The target was a polymerase nucleotidyl transferase domain-containing protein from Bacteroidota.

Target sequence: MIGKELANNIIEVLLPYMPSKIGIFGSYARNENKEGSDLDILISLKKPISLLKLVQLQQTLTDDLGIPVDLVTENSLKNPRLKQFIYHDLVTIYNEEE

Starting nanobody, numbered sequentially along the chain: QVQLQESGGGLVQAGDSLRLSCTTSGSTFRFLFEGWFRQAPGEEREFGASIFSDGSTKYADSVKGRFTISRDNAKNTVYLQMNSLKAEDTAVYYCAAVPEYEDGRRPKSAYWGQGTQVTVSS

Backbone model:
Amino acid sequence: MIGKELANNIIEVLLPYMPSKIGIFGSYARNENKEGSDLDILISLKKPISLLKLVQLQQTLTDDLGIPVDLVTENSLKNPRLKQFIYHDLVTIYNEEE
Amino acid sequence: QVQLQESGGGLVQAGDSLRLSCTTSGSTFRFLFEGWFRQAPGEEREFGASIFSDGSTKYADSVKGRFTISRDNAKNTVYLQMNSLKAEDTAVYYCAAVPEYEDGRRPKSAYWGQGTQVTVSS
């Protein structure tokens, strides 16, 4: 189960980038995470950011949370099977739906 | 039915100061994030400044040292003090507020004000 404190910390770091959606997938979303597991985060952005900026943001999240973070943008998901797999587990923590 | 109302925009000359206000009404939420974004003509909306529930602040590089965000919880108002204004600060300024995440509930989005115009002439 994703805790309120973890979710809020993720949202705080990402909000300046104006995401339309933030979600958690993988082992953390399934409550199967172990010591050393990556925290898998899917972010949907209104405007794409550079790979360098993405890596910087991933590192900021890792530093702030003390957990290895794998930050994936929705734009980077080209493989339909991978995309379907991610969305099956996805726990949405922020959604700018109208 | 949360509503955000900006005020304080206007036309000023380069080097002048302005203070923007954002008052929240109808809110029963604790806000994780309150901040200011801006949108210049023909550009995408961009981050300016934010204040978080713990009182910490964050600023875009383009405004650091010139802009200061603050909050008066008694008045449910967030202020953006803008000093040493430049022509490139000309934009519509939007305030935004994001409630804290609540586990087991539909995730919330940002609430936005209608925006206030700031025009800086040389």

All structures and binding effects here were computed rather than measured, and could be mistaken.

## Step 1: Position 108

The first replacement was Lys108 to Ala in CDR3, where the lysine only grazed the target's Tyr94 and Asn95. Relative to the starting design, it was predicted to favor complex formation and became the parent. Ala108 formed backbone-to-backbone hydrogen bonds with the target's Ile93 and Asn95, so the smaller side chain probably let the loop pair with that strand. Elsewhere, binder Lys58 met target Pro16, while binder Ser109 left target Glu96.

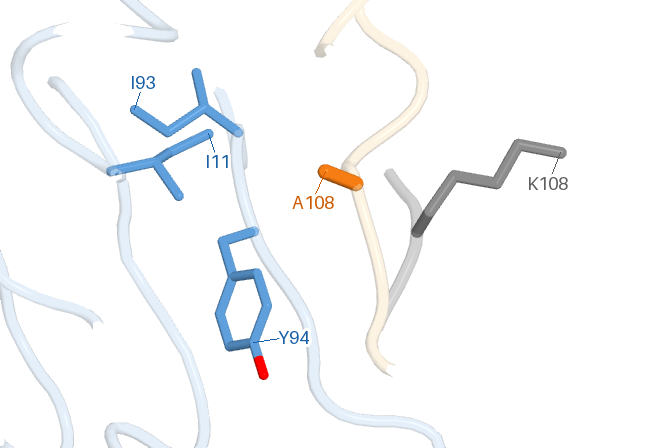
Lys108 to Ala near target Ile11, Ile93 and Tyr94, with the old side chain gray, the new one orange and target residues blue. Each close-up shows one of several predicted models, with close polar atoms joined by dashes; the description keeps to bonds found in a majority of the models.

## Step 2: Position 107

Pro107 to Asn replaced a CDR3 proline lying along the target strand from Thr92 to Asn95. With asparagine introduced, predicted affinity fell, and the parent stayed. Asn107 touched only target Thr92, suggesting that a flexible polar residue could not match the ring's broad fit.

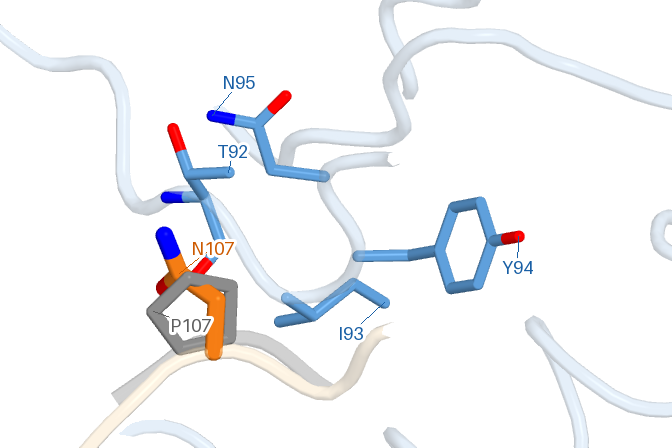
Pro107 to Asn beside target Thr92, Ile93, Tyr94 and Asn95.

## Step 3: Position 101

Tyr101 to Val changed a CDR3 residue that rested on target Ala7 and Ile93 and hydrogen-bonded through its backbone to target Asn8. When valine was modeled, the complex was destabilized, so proceeding with tyrosine remained the better option. Val101 kept the bond and packed on Asn8, but was apparently too short to bridge the target's helix and strand.

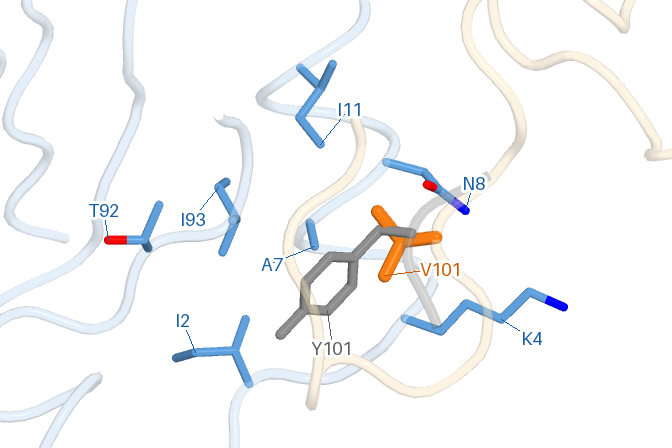
Tyr101 to Val near target Ala7, Asn8 and Ile93.

## Step 4: Position 109

Ser109 to Pro altered a CDR3 serine that brushed target Tyr94, Asn95 and Glu97. The variant gained predicted affinity and became the parent. Pro109 lay against target Glu98, and the binder's Ala110 settled onto target Tyr94 and Glu96. Proline restricts the backbone, which may have held this stretch in a suitable shape.

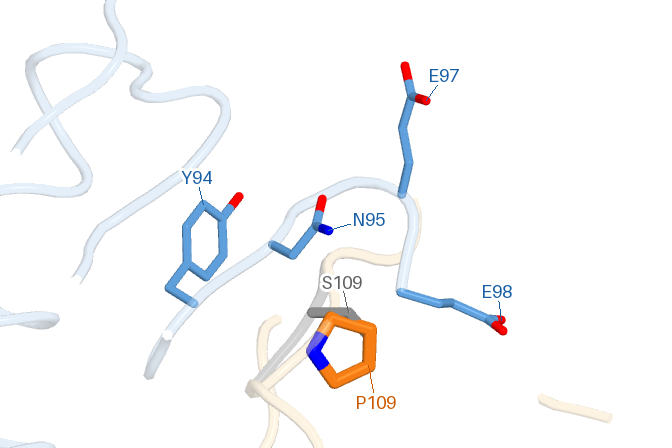
Ser109 to Pro near target Tyr94, Asn95, Glu97 and Glu98.

## Step 5: Positions 101, 103 and 109

This step combined Tyr101 to Ile, Asp103 to Tyr and Pro109 to Asp in CDR3. Tyr101 had spanned target Ala7 and Ile93, Asp103 had hydrogen-bonded to the backbone of target Lys4, and Pro109 had touched target Glu98. Under these replacements, predicted affinity moved sharply downward, and none was kept.

Ile101 retained the backbone bond to target Asn8 and touched target Ile11 and Ile93, but not Ala7. Tyr103 found no lasting partner, and Asp109 only skimmed target Tyr94 to Glu96. A negative charge near the target's acidic tail may have hurt, though the causes could not be separated.

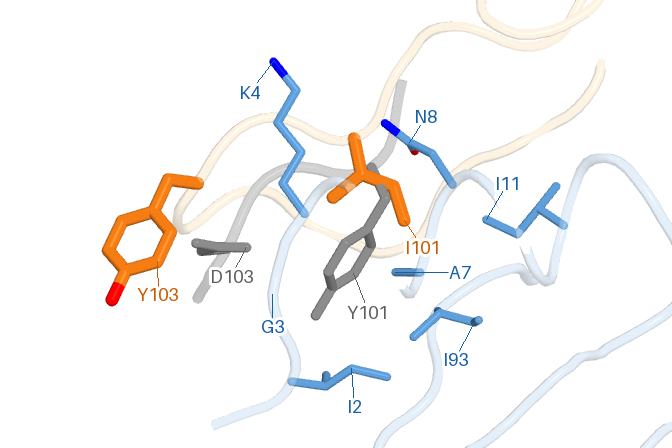
Tyr101 to Ile and Asp103 to Tyr near target Lys4, Ala7, Asn8, Ile11 and Ile93.

## Step 6: Position 107

Pro107 to Leu put a larger hydrophobic residue where the ring had covered target Thr92 to Asn95. Relative to the parent, it strongly disfavored complex formation in the model and was dropped. Leu107 touched target Thr92, Asn95 and Glu98 but missed Ile93 and Tyr94. Binder Ala108 lost its bond to target Asn95, and binder Lys58 left target Pro16. Hydrophobicity alone evidently could not replace proline's shape.

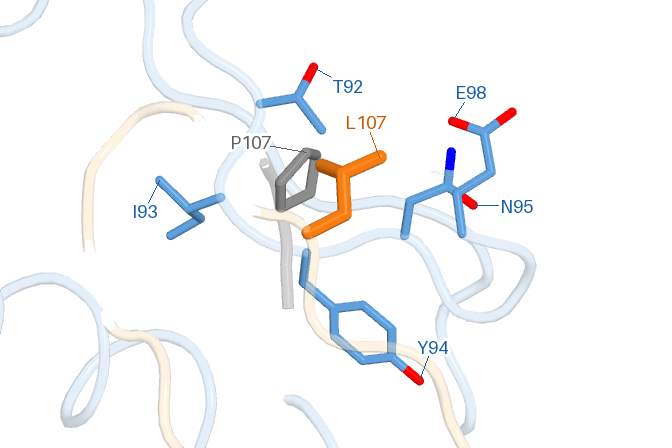
Pro107 to Leu beside target Thr92 to Asn95 and Glu98.

## Step 7: Position 32

Leu32 to Ile changed a CDR1 residue resting on Asn8, Ile11 and Glu12 of the target helix. With isoleucine introduced, predicted affinity held about steady, and leucine stayed. Ile32 reached the same residues, so the position of the branch seemed unimportant.

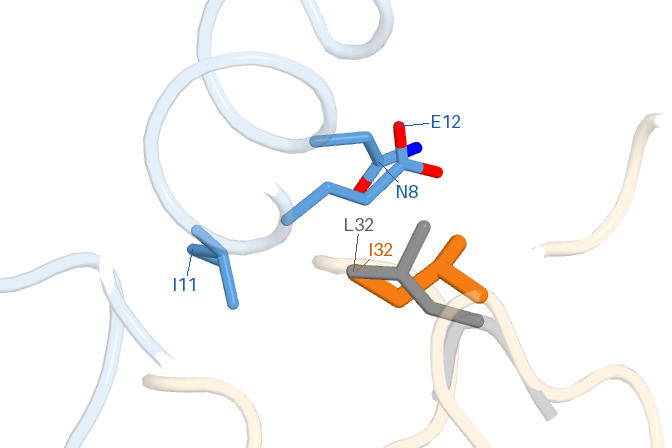
Leu32 to Ile against target Asn8, Ile11 and Glu12.

## Step 8: Position 110

Ala110 to Lys lengthened a CDR3 side chain nestled against target Tyr94 and Glu96. When lysine was modeled, the complex was destabilized, and the parent stood. Lys110 had the same partners and formed no salt bridge with Glu96. The contacts did not explain the loss, although crowding was possible.

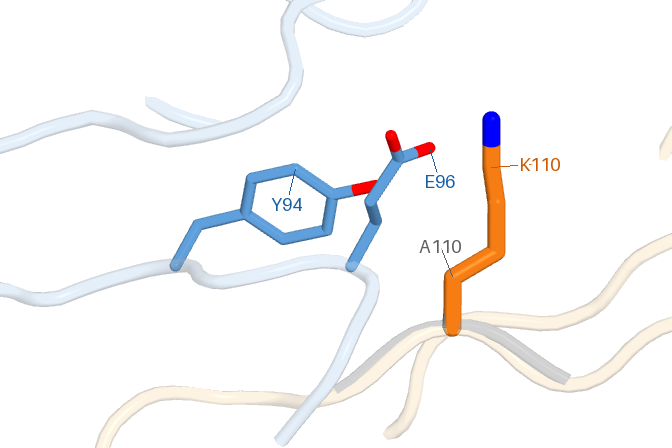
Ala110 to Lys beside target Tyr94 and Glu96.

## Step 9: Position 110

Ala110 to Tyr placed an aromatic ring at the same spot by target Tyr94 and Glu96. The variant lost much predicted affinity and was discarded. Tyr110 hydrogen-bonded to the backbone of target Leu15 and packed on target Leu15, Met18 and Tyr94, but the binder shifted.

Its framework gained contacts, including a salt bridge from binder Glu44 to target Lys47, while binder Lys58, Val98 and Tyr101 came away from target Pro16, Tyr94 and Ala7, respectively. Together with the lysine result, this suggested little room at position 110.

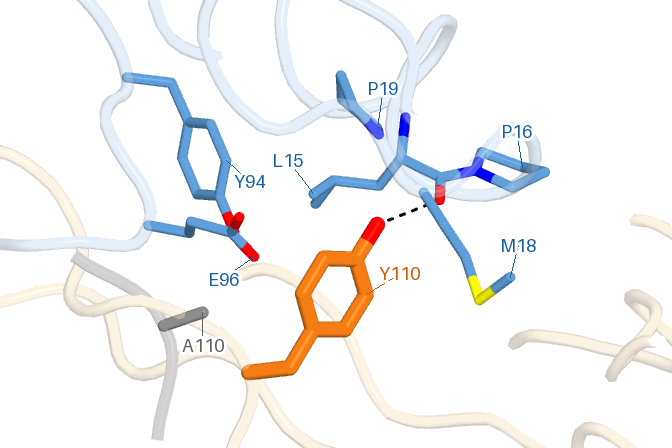
Ala110 to Tyr near target Leu15, Met18, Tyr94 and Glu96.

## Step 10: Position 33

Phe33 to Ile removed a CDR1 ring that sat on target Leu15. Under this replacement, predicted affinity moved steeply downward, so phenylalanine remained. Ile33 touched target Ile11 and Glu12 as well as Leu15, while binder Lys58 left target Pro16. The wider reach did not account for the result; perhaps the flat ring fitted better or supported neighboring loops.

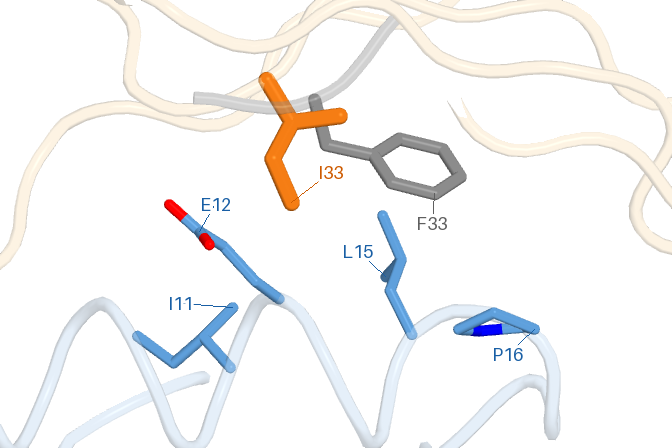
Phe33 to Ile near target Ile11, Glu12, Leu15 and Pro16.

## Step 11: Position 58

Lys58 to Ile changed the CDR2 residue leaning on target Pro16. Relative to the parent, it seemed to leave modeled complex formation essentially unaffected and was not adopted. Ile58 made no lasting contact, while binder Arg106 gained a salt bridge with target Glu98. Either the Pro16 contact mattered little or the new bridge compensated.

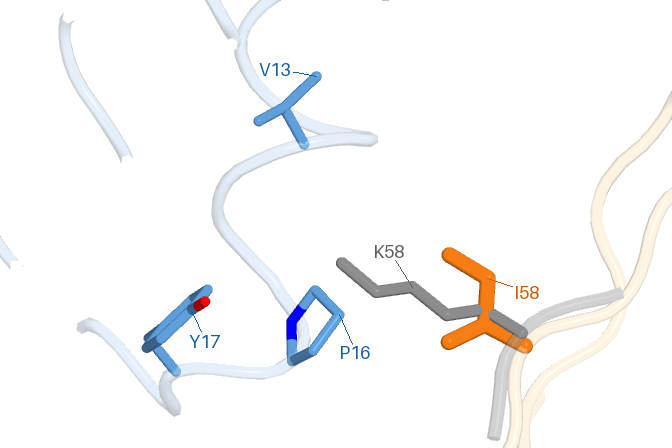
Lys58 to Ile near target Val13, Pro16 and Tyr17.

## Step 12: Positions 33, 52 and 107

Phe33 to Val, Phe52 to Leu in CDR2 and Pro107 to Asp came together. The old residues had touched target Leu15, Glu12 and the Thr92 to Asn95 strand, respectively. With all three introduced, predicted affinity fell heavily, and the parent stayed. Val33 and Leu52 kept their partners, but Asp107 held only target Asn95, and binder Lys58 left target Pro16. The loss agreed with earlier results at positions 33 and 107 without isolating either.

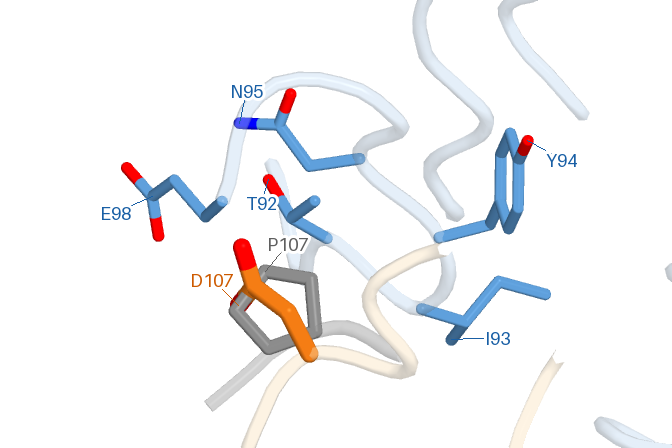
Pro107 to Asp beside target Thr92 to Asn95 and Glu98.

## Step 13: Positions 58, 100 and 109

This step joined Lys58 to Glu, Glu100 to Leu and Pro109 to Val. Lys58 had touched target Pro16 and Pro109 target Glu98, while Glu100 in CDR3 had packed on target Lys4 and Asn8 and formed a salt bridge with Lys4. When the set was modeled, the complex was greatly destabilized, and nothing was carried forward.

The binder docked differently, with Glu58 grazing target Leu52, Leu100 lacking a steady partner and Val109 on target Asp70. Losing the salt bridge or the rigid proline may have contributed.

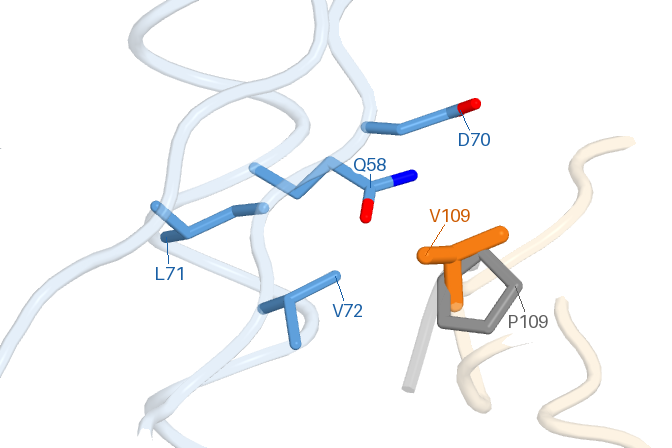
Pro109 to Val near target Gln58, Asp70, Leu71 and Val72, with the old binder laid onto the new pose.

## Step 14: Position 32

Leu32 to Asn put a polar group where leucine had met target Asn8, Ile11 and Glu12. The variant roughly kept its predicted affinity, and the parent was retained. Asn32 lost target Ile11 but hydrogen-bonded to target Glu12 and the backbone of Asn8, plausibly trading hydrophobic contact for polar bonds of similar value.

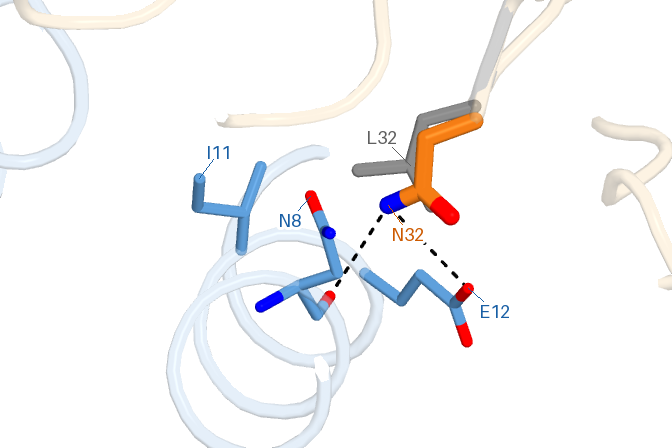
Leu32 to Asn against target Asn8, Ile11 and Glu12.

## Step 15: Position 107

Pro107 to Thr set a small branched residue over target Thr92 to Asn95. Under this replacement, predicted affinity moved downward, and proline stayed. Thr107 touched target Tyr94, Asn95 and Glu98 but not Thr92 or Ile93. Every substitute here had lost Ile93, suggesting that proline's ring was especially suited to this strand.

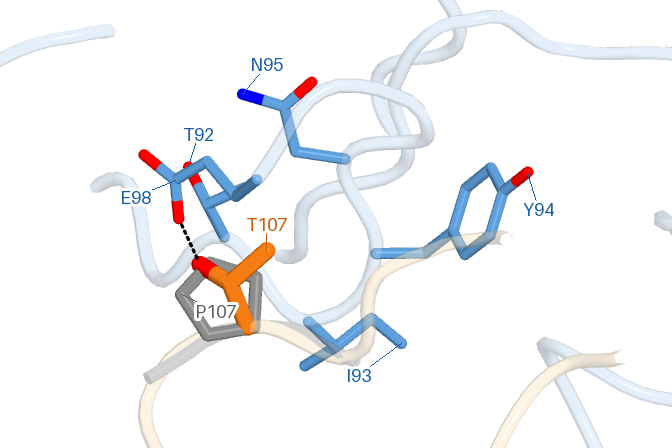
Pro107 to Thr beside target Thr92 to Asn95 and Glu98.

## Step 16: Position 103

Asp103 to Pro removed the CDR3 side chain that hydrogen-bonded to the backbone of target Lys4. Relative to the parent, it was predicted to favor complex formation and was carried forward. Pro103 and binder Glu102 both packed on target Lys4, and binder Trp112 touched target Met18. A stiffer turn and closer packing probably outweighed the lost bond.

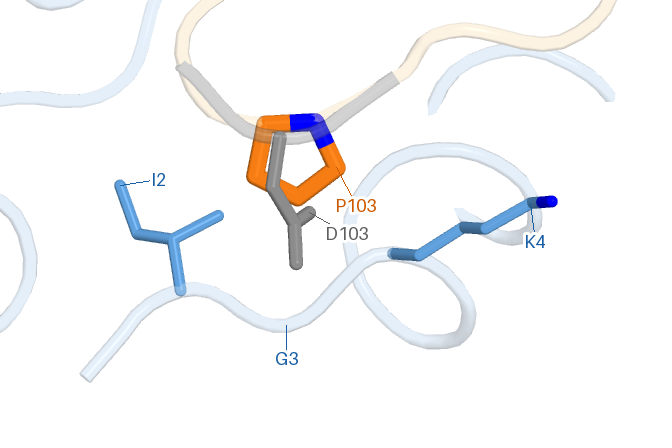
Asp103 to Pro near target Ile2, Gly3 and Lys4.

## Step 17: Positions 52, 53 and 102

Phe52 to Tyr and Ser53 to Lys in CDR2 accompanied Glu102 to Ser in CDR3. Phe52 had rested on target Glu12, Ser53 had barely reached it, and Glu102 had formed a salt bridge with target Lys4. With these introduced, predicted affinity rose, and all three were kept.

Tyr52 preserved the packing and added a hydrogen bond to the backbone of target Glu12, while Lys53 and Ser102 made no lasting contacts. Binder Phe33 gained target Pro16 and binder Pro107 gained target Glu98, though binder Trp112 left target Met18. The new hydroxyl was a plausible contributor but was never tested alone.

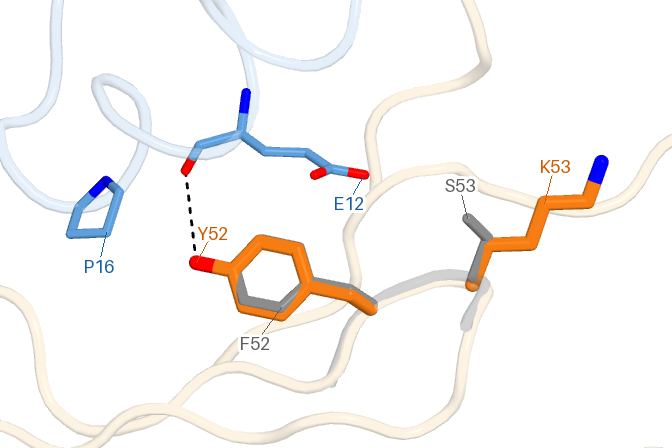
Phe52 to Tyr and Ser53 to Lys near target Glu12 and Pro16.

## The final design

The best design overall came from step 17 and carried Tyr52, Lys53, Ser102, Pro103, Ala108 and Pro109. It was predicted to bind far better than the starting nanobody, with a confidently modeled interface.

Final sequence: QVQLQESGGGLVQAGDSLRLSCTTSGSTFRFLFEGWFRQAPGEEREFGASIYKDGSTKYADSVKGRFTISRDNAKNTVYLQMNSLKAEDTAVYYCAAVPEYSPGRRPAPAYWGQGTQVTVSS

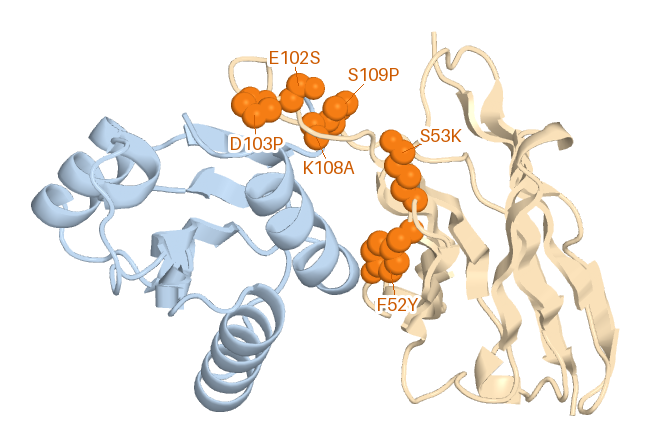
The whole final complex, with the target pale blue, the binder pale orange and side chains that differ from the start as orange spheres.

## What the predictions favor

Along the target's Thr92 to Glu98 stretch, the predictions favor a compact, stiff CDR3: proline at 107 and 109, alanine at 108 for backbone pairing, and a small residue at 110. Binder Tyr101 links that strand to the target helix, and proline at 103 suits the area around target Met1 and Lys4.

On the helix, they favor binder Phe33 over target Leu15 and Pro16, and an aromatic residue at 52, possibly best as tyrosine, by target Glu12. Binder Glu100 pairs with target Lys4, though its value was not isolated. Binder Val98 and the framework's Phe37, Arg45 and Phe47 cover target Leu15, Pro16 and Met18. Binder position 32 tolerates isoleucine or asparagine, and 58 tolerates isoleucine.

The predictions argue against replacing binder Pro107, enlarging Ala110, or swapping the rings of Phe33 and Tyr101 for short branched side chains, even when a replacement reaches additional target residues.